Engineer: This site on PhnG, an alphaproteobacterial protein of the phosphonate C-P lyase system, mixes hydrophobic and charged helix residues with the backbone of nearby strands and loops. A binder has to cover the greasy parts without stranding polar groups away from water. Ours is a nanobody, numbered sequentially rather than by an antibody scheme.

Target: MDDTLSVLARVDAAKLKSFAETLIPDLGEIEVLQSQSGLVMLPMRDTAKGVAFHLGEILMSEAHIRKGDMQGYGMRRGHDLEASMAMALVDLAIAAEVRSADCRAFCDAQAETLQKADEDVLRRVEATRVKMETC

Starting nanobody: QVQLQESGGGLVQPGGSLRLSCAASGFTFSIYMMRWYRQAPGEEREFVAFISFSSGRTNYADSVKGRFTISRDNGKNTLYLQMNSLKPEDTAVYFCVATTFSGEASWGQGTQVTVSS

In silico complex, binder last:
Amino acid sequence: MDDTLSVLARVDAAKLKSFAETLIPDLGEIEVLQSQSGLVMLPMRDTAKGVAFHLGEILMSEAHIRKGDMQGYGMRRGHDLEASMAMALVDLAIAAEVRSADCRAFCDAQAETLQKADEDVLRRVEATRVKMETC
Amino acid sequence: QVQLQESGGGLVQPGGSLRLSCAASGFTFSIYMMRWYRQAPGEEREFVAFISFSSGRTNYADSVKGRFTISRDNGKNTLYLQMNSLKPEDTAVYFCVATTFSGEASWGQGTQVTVSS
Repeated sequence: MDDTLSVLARVDAAKLKSFAETLIPDLGEIEVLQSQSGLVMLPMRDTAKGVAFHLGEILMSEAHIRKGDMQGYGMRRGHDLEASMAMALVDLAIAAEVRSADCRAFCDAQAETLQKADEDVLRRVEATRVKMETC
Repeated sequence: QVQLQESGGGLVQPGGSLRLSCAASGFTFSIYMMRWYRQAPGEEREFVAFISFSSGRTNYADSVKGRFTISRDNGKNTLYLQMNSLKPEDTAVYFCVATTFSGEASWGQGTQVTVSS
């Protein structure tokens, strides 16, 4: 999984927050456009009884931030507004070319960690995994 | 350097109102979670109110719910606490607190609120 946003959505929250906090001094002034949680409808595939989609809801936390013309976005499963903000900060840093090499190295290291974890528990994760989507 | 300066405390009669302000500087205010705490003489510090990054999520101690309102103005780097229907038990020093993602807290020096008949 080489998608930066997919990695950041799955990274351990504490590790993500610790890394993102180091970026804040370099990012300077940031406008918070949105920081909220809410239910997101996901289609459920249950065609055995002819039941329509929209049978499941997943709680998501999201953050949308801006620095000048650059934006950052975070969306993670659960209630953790801090983790979605941390994700948005890393996304913004990459877009603004602020310590982008460090951000990519962080993502690469976390992708490897997630790969190893997936190999250990992959059958269960494969069946139920929620992947973040953009509208 | 995180700097927090509270103001707006004072003496007020029971049933009265006060609005506390906390001026913040030296950090990117908009991405810090903010809290008010209070401490009465001889007591431990007590949580009063919490506000997230954009006013989208707030939380209050049961003892102040419905009477106190936390708010923030990210454009002015200022946190507020509107205190209505004040009671003698609200008498305390009120502190503004900023927390990092790691949970490290920075505290203001406090402002005295005294509710006395």

Analyst: All structures and binding outcomes here are computational estimates, and none has been measured.

Engineer: What does the first step, M33N in CDR1, do?

Analyst: It is predicted to bind more weakly. Met33 rests against the target's Glu82, whereas Asn33 hydrogen bonds to it. Elsewhere the binder's Ile31 and Ser102 gain contacts, but its Ser30, Arg57 and Phe101 each lose one, so the new bond may not repay the rearrangement. Met33 stays.

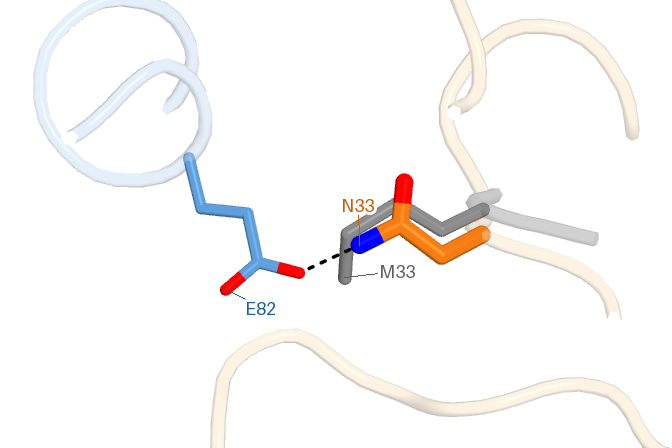
M33N is shown with the old side chain in gray, the new one in orange and the target's Glu82 in blue. Here and below, any dashes link polar atoms that lie close in one sampled model; the text counts only contacts that most of the models share.

Engineer: What about T28W, also in CDR1?

Analyst: It comes out behind in the prediction. Thr28 hydrogen bonds to the backbone of the target's Gly28, and the tryptophan variant has no reliable placement. Losing the hydroxyl and adding a bulky ring are both plausible causes.

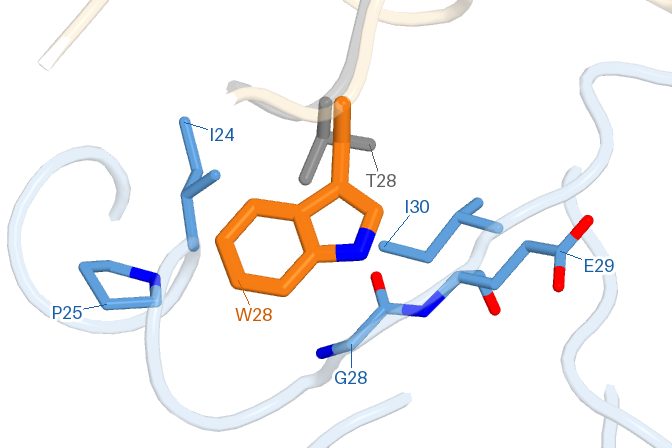
T28W is shown with the target's Ile24, Pro25, Gly28, Glu29 and Ile30.

Engineer: And S30M, further along that loop?

Analyst: That is predicted to be severely damaging. Ser30 hydrogen bonds to the backbone of the target's Ile30. Methionine has no hydroxyl to do that with, and the modelled complex becomes uncertain.

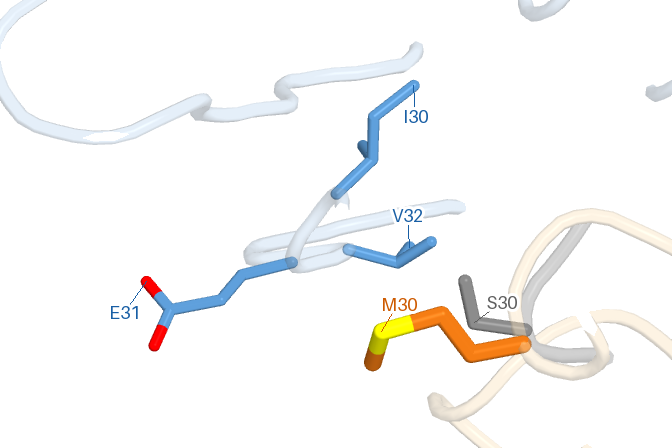
S30M appears beside the target's Ile30, Glu31 and Val32.

Engineer: How does S30G compare with the starting design?

Analyst: It is predicted to bind far more weakly, again without a dependable pose. Glycine adds no bulk, so crowding cannot explain both results. Both edits remove the hydroxyl, which suggests that the bond to the target's Ile30 matters.

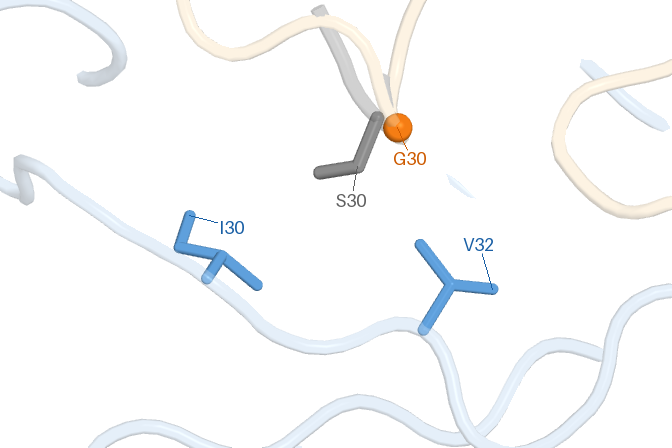
S30G appears beside the target's Ile30 and Val32.

Engineer: What happens with G56S in CDR2?

Analyst: The modelled interface improves. Gly56 has no consistent contact, while Ser56 hydrogen bonds to the backbone of the target's Ser35 and lies against Gln36. The binder's Ile31 and Met33 also gain packing on the target's Met85 and Leu81 respectively, and its Arg57 gains a bond to the target's His79 backbone. A small hydroxyl that reaches the strand may help seat the surrounding loops. This becomes the best design so far.

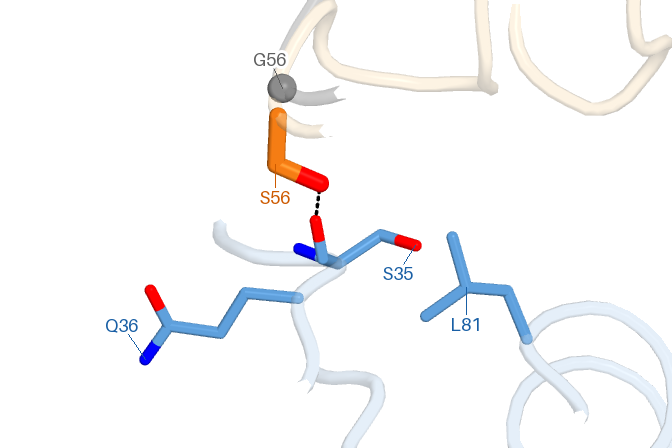
G56S is shown with the target's Ser35, Gln36 and Leu81.

Engineer: With Ser56 in place, how does F53I in the same loop fare?

Analyst: It falls far behind in the prediction. Phe53 touches the target's strand at Ser35 and a helix at Leu81, Glu82 and Met85. The isoleucine variant cannot be placed with confidence, perhaps because a shorter, branched side chain cannot span both surfaces as the ring does.

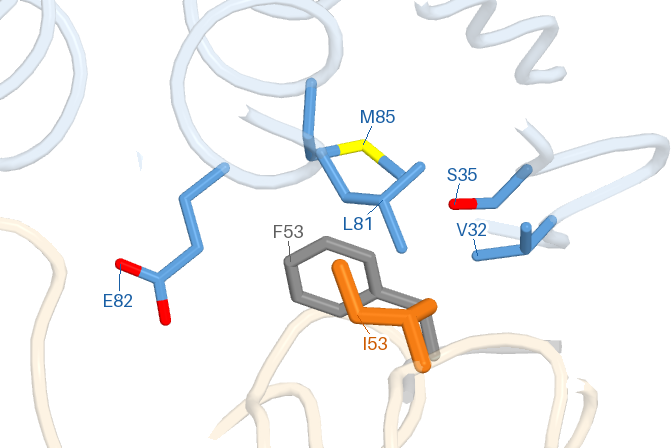
F53I is shown among the target's Val32, Ser35, Leu81, Glu82 and Met85.

Engineer: Turning to CDR3, what does F101K do?

Analyst: The modelled interface deteriorates sharply. Phe101 nestles against the target's Lys17, Glu21, Met85, Ala86 and Leu89, and no trustworthy pose emerges with lysine. The nearby glutamate might seem to invite a positive charge, but burying one among hydrophobic side chains probably costs too much.

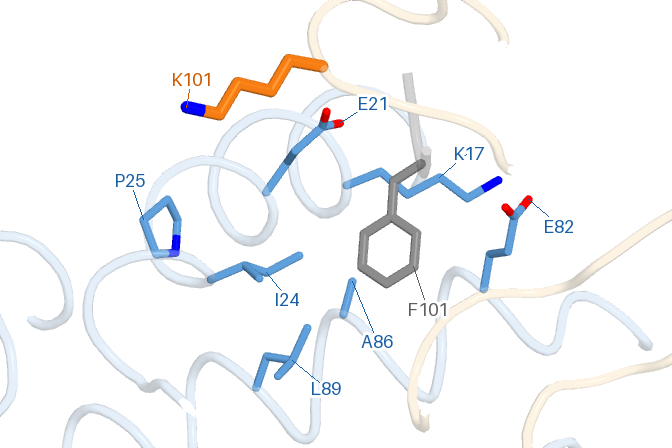
F101K is laid onto the earlier design's pose, near the target's Lys17, Glu21, Glu82, Ala86 and Leu89.

Engineer: And F101T?

Analyst: It too is predicted to bind far more weakly, with its placement unresolved. Threonine is uncharged but short and partly polar, so it likely leaves the target's Met85, Ala86 and Leu89 poorly covered.

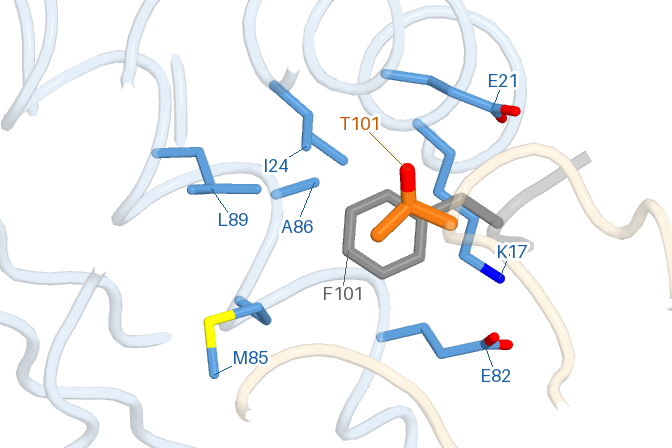
F101T is laid onto the earlier design's pose, near the target's Ile24, Met85, Ala86 and Leu89.

Engineer: Back in CDR2, what comes of S56F?

Analyst: It comes out behind the best design so far in the prediction. Ser56's bond to the target's Ser35 backbone and its contact with Gln36 both disappear, and Phe56 finds no lasting partner. As with glycine, the side chain offers no hydrogen bond to the strand, which may explain the result.

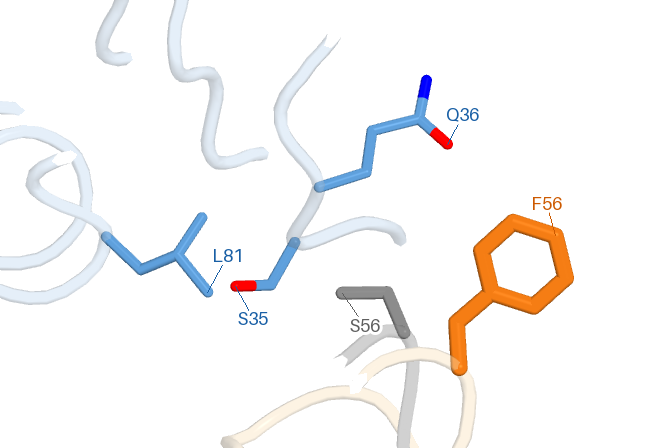
S56F appears with the target's Ser35, Gln36 and Leu81.

Engineer: What about R57T next door?

Analyst: That is predicted to be damaging. In this design Arg57 hydrogen bonds to the target's Ser37 and the backbone of His79, and leans on Leu81. Thr57 only grazes Leu81, presumably being too short to reach the polar partners. The binder's Thr28 gains a contact, but its Ile31 and Ser56 lose packing. Arg57 stays.

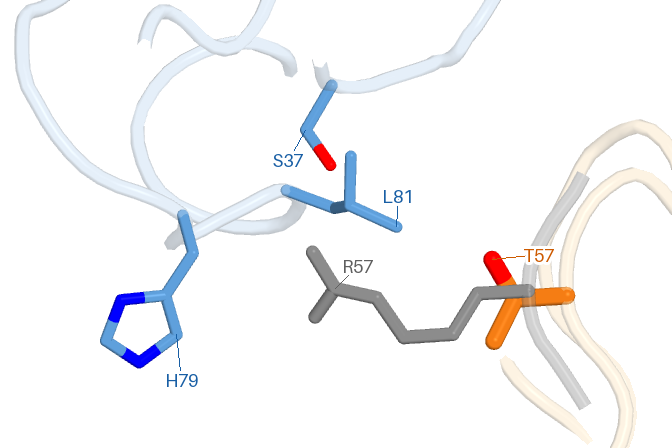
R57T is shown with the target's Ser37, His79 and Leu81.

Engineer: How does S102V in CDR3 turn out?

Analyst: It is predicted to bind more tightly. Ser102 hydrogen bonds to the target's Glu21 through both backbone and side chain, and Val102 exchanges these for packing against the target's Ser18. Glu21 now bonds to the backbone of the binder's Phe101, while the binder's Thr28 gains contact with the target's Ile30. The lost bonds may be affordable because the glutamate still has a partner. Val102 is carried forward with Ser56.

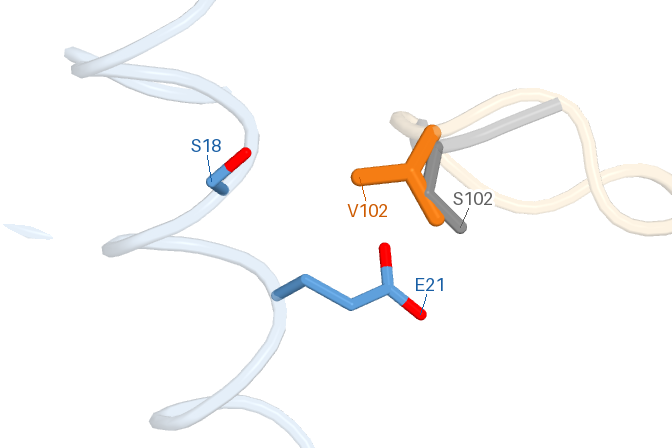
S102V appears beside the target's Ser18 and Glu21.

Engineer: From that design, what does F101Y do?

Analyst: It is predicted to be highly damaging. Phe101 here sits against the target's Lys17, Ala20, Met85, Ala86 and Leu89, and the tyrosine variant has no convincing pose. Tyrosine adds only a hydroxyl, so the pocket seems to lack either room or a partner for it.

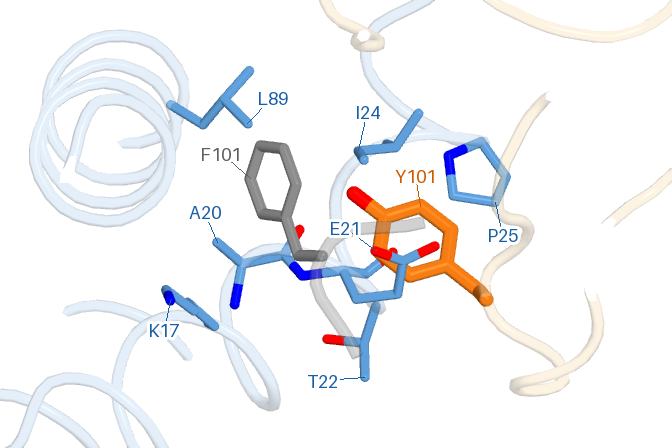
F101Y is laid onto the earlier design's pose, near the target's Lys17, Ala20, Glu21, Ile24 and Leu89.

Engineer: And F101L?

Analyst: This step comes out ahead in the prediction. Leu101 keeps its backbone bond to the target's Glu21 and the contacts with Ala20, Met85 and Ala86. It gives up Lys17 and Leu89 but packs against Glu21, Ile24 and Glu82, while the binder's Val102 picks up Lys17. Unlike lysine, threonine and tyrosine, leucine has a wholly nonpolar side chain, and it may fit between the helices better than a flat ring. The edit is kept.

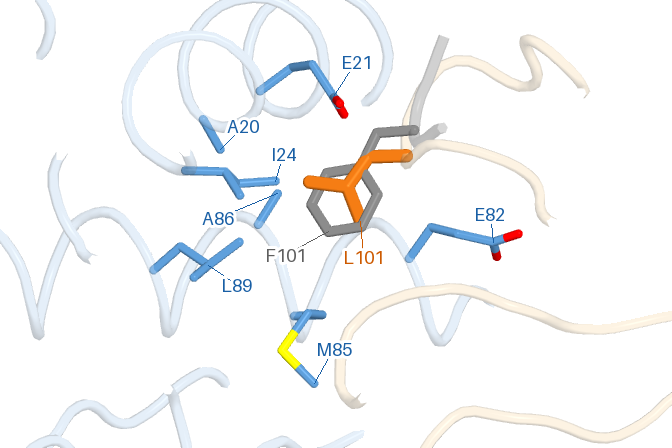
F101L is shown among the target's Ala20, Glu21, Ile24, Glu82, Met85 and Ala86.

Engineer: What is the effect of T100S, also in CDR3?

Analyst: It is predicted to be tolerated, with essentially no change. Thr100 rests on the target's Glu21, while Ser100 only brushes Glu21 and Glu82. The binder's Val102 gains contact with Glu21, possibly making up for the missing methyl group. The best design so far keeps Thr100.

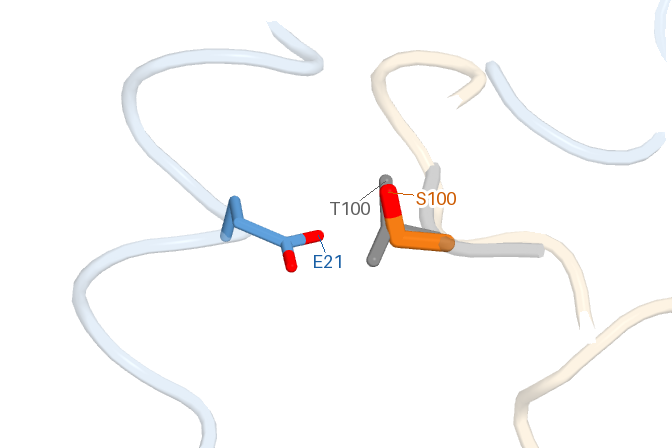
T100S appears beside the target's Glu21.

Engineer: And T100Y?

Analyst: The modelled interface deteriorates greatly, and there is no reliable pose from which to read new contacts. Since threonine and serine both fit beside the target's Glu21, a large ring probably crowds that helix.

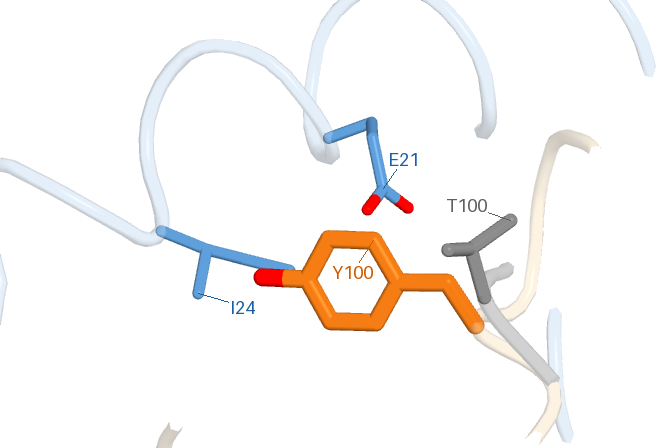
T100Y is laid onto the earlier design's pose, beside the target's Glu21 and Ile24.

Engineer: Which design is best overall?

Analyst: The one carrying G56S+F101L+S102V. It is predicted to bind far more tightly than the start, and its interface is modelled with confidence.

Final nanobody: QVQLQESGGGLVQPGGSLRLSCAASGFTFSIYMMRWYRQAPGEEREFVAFISFSSSRTNYADSVKGRFTISRDNGKNTLYLQMNSLKPEDTAVYFCVATTLVGEASWGQGTQVTVSS

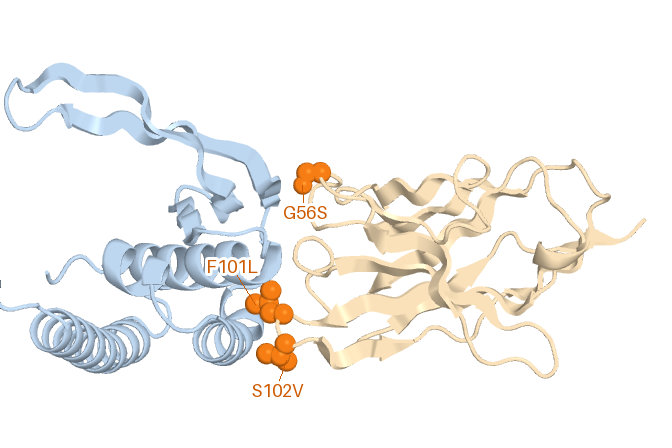
The whole final complex is shown with the target in pale blue, the binder in pale orange and the side chains of G56S+F101L+S102V as orange spheres.

Engineer: So what does this target want from a binder?

Analyst: The predictions favor a hydrophobic center bordered by hydrogen bonds. On the binder, the center takes an aromatic ring at 53 and a sizeable nonpolar side chain at 101, with leucine ahead of phenylalanine. Met33 and Val102 extend the packing, as does Ile31, although no edit tests it.

Around that center, the predictions favor small hydroxyl side chains that reach the target's backbone: the binder's Thr28 to Gly28, Ser30 to Ile30, and Ser56 and the untested Ser54 to Ser35. They also favor arginine's long polar reach at 57 and a small residue at 100.

They disfavor charge or polarity at 101, a bulky ring at 28, 56 or 100, loss of the hydroxyl at 30, and the shorter replacements tried at 33, 53 and 57.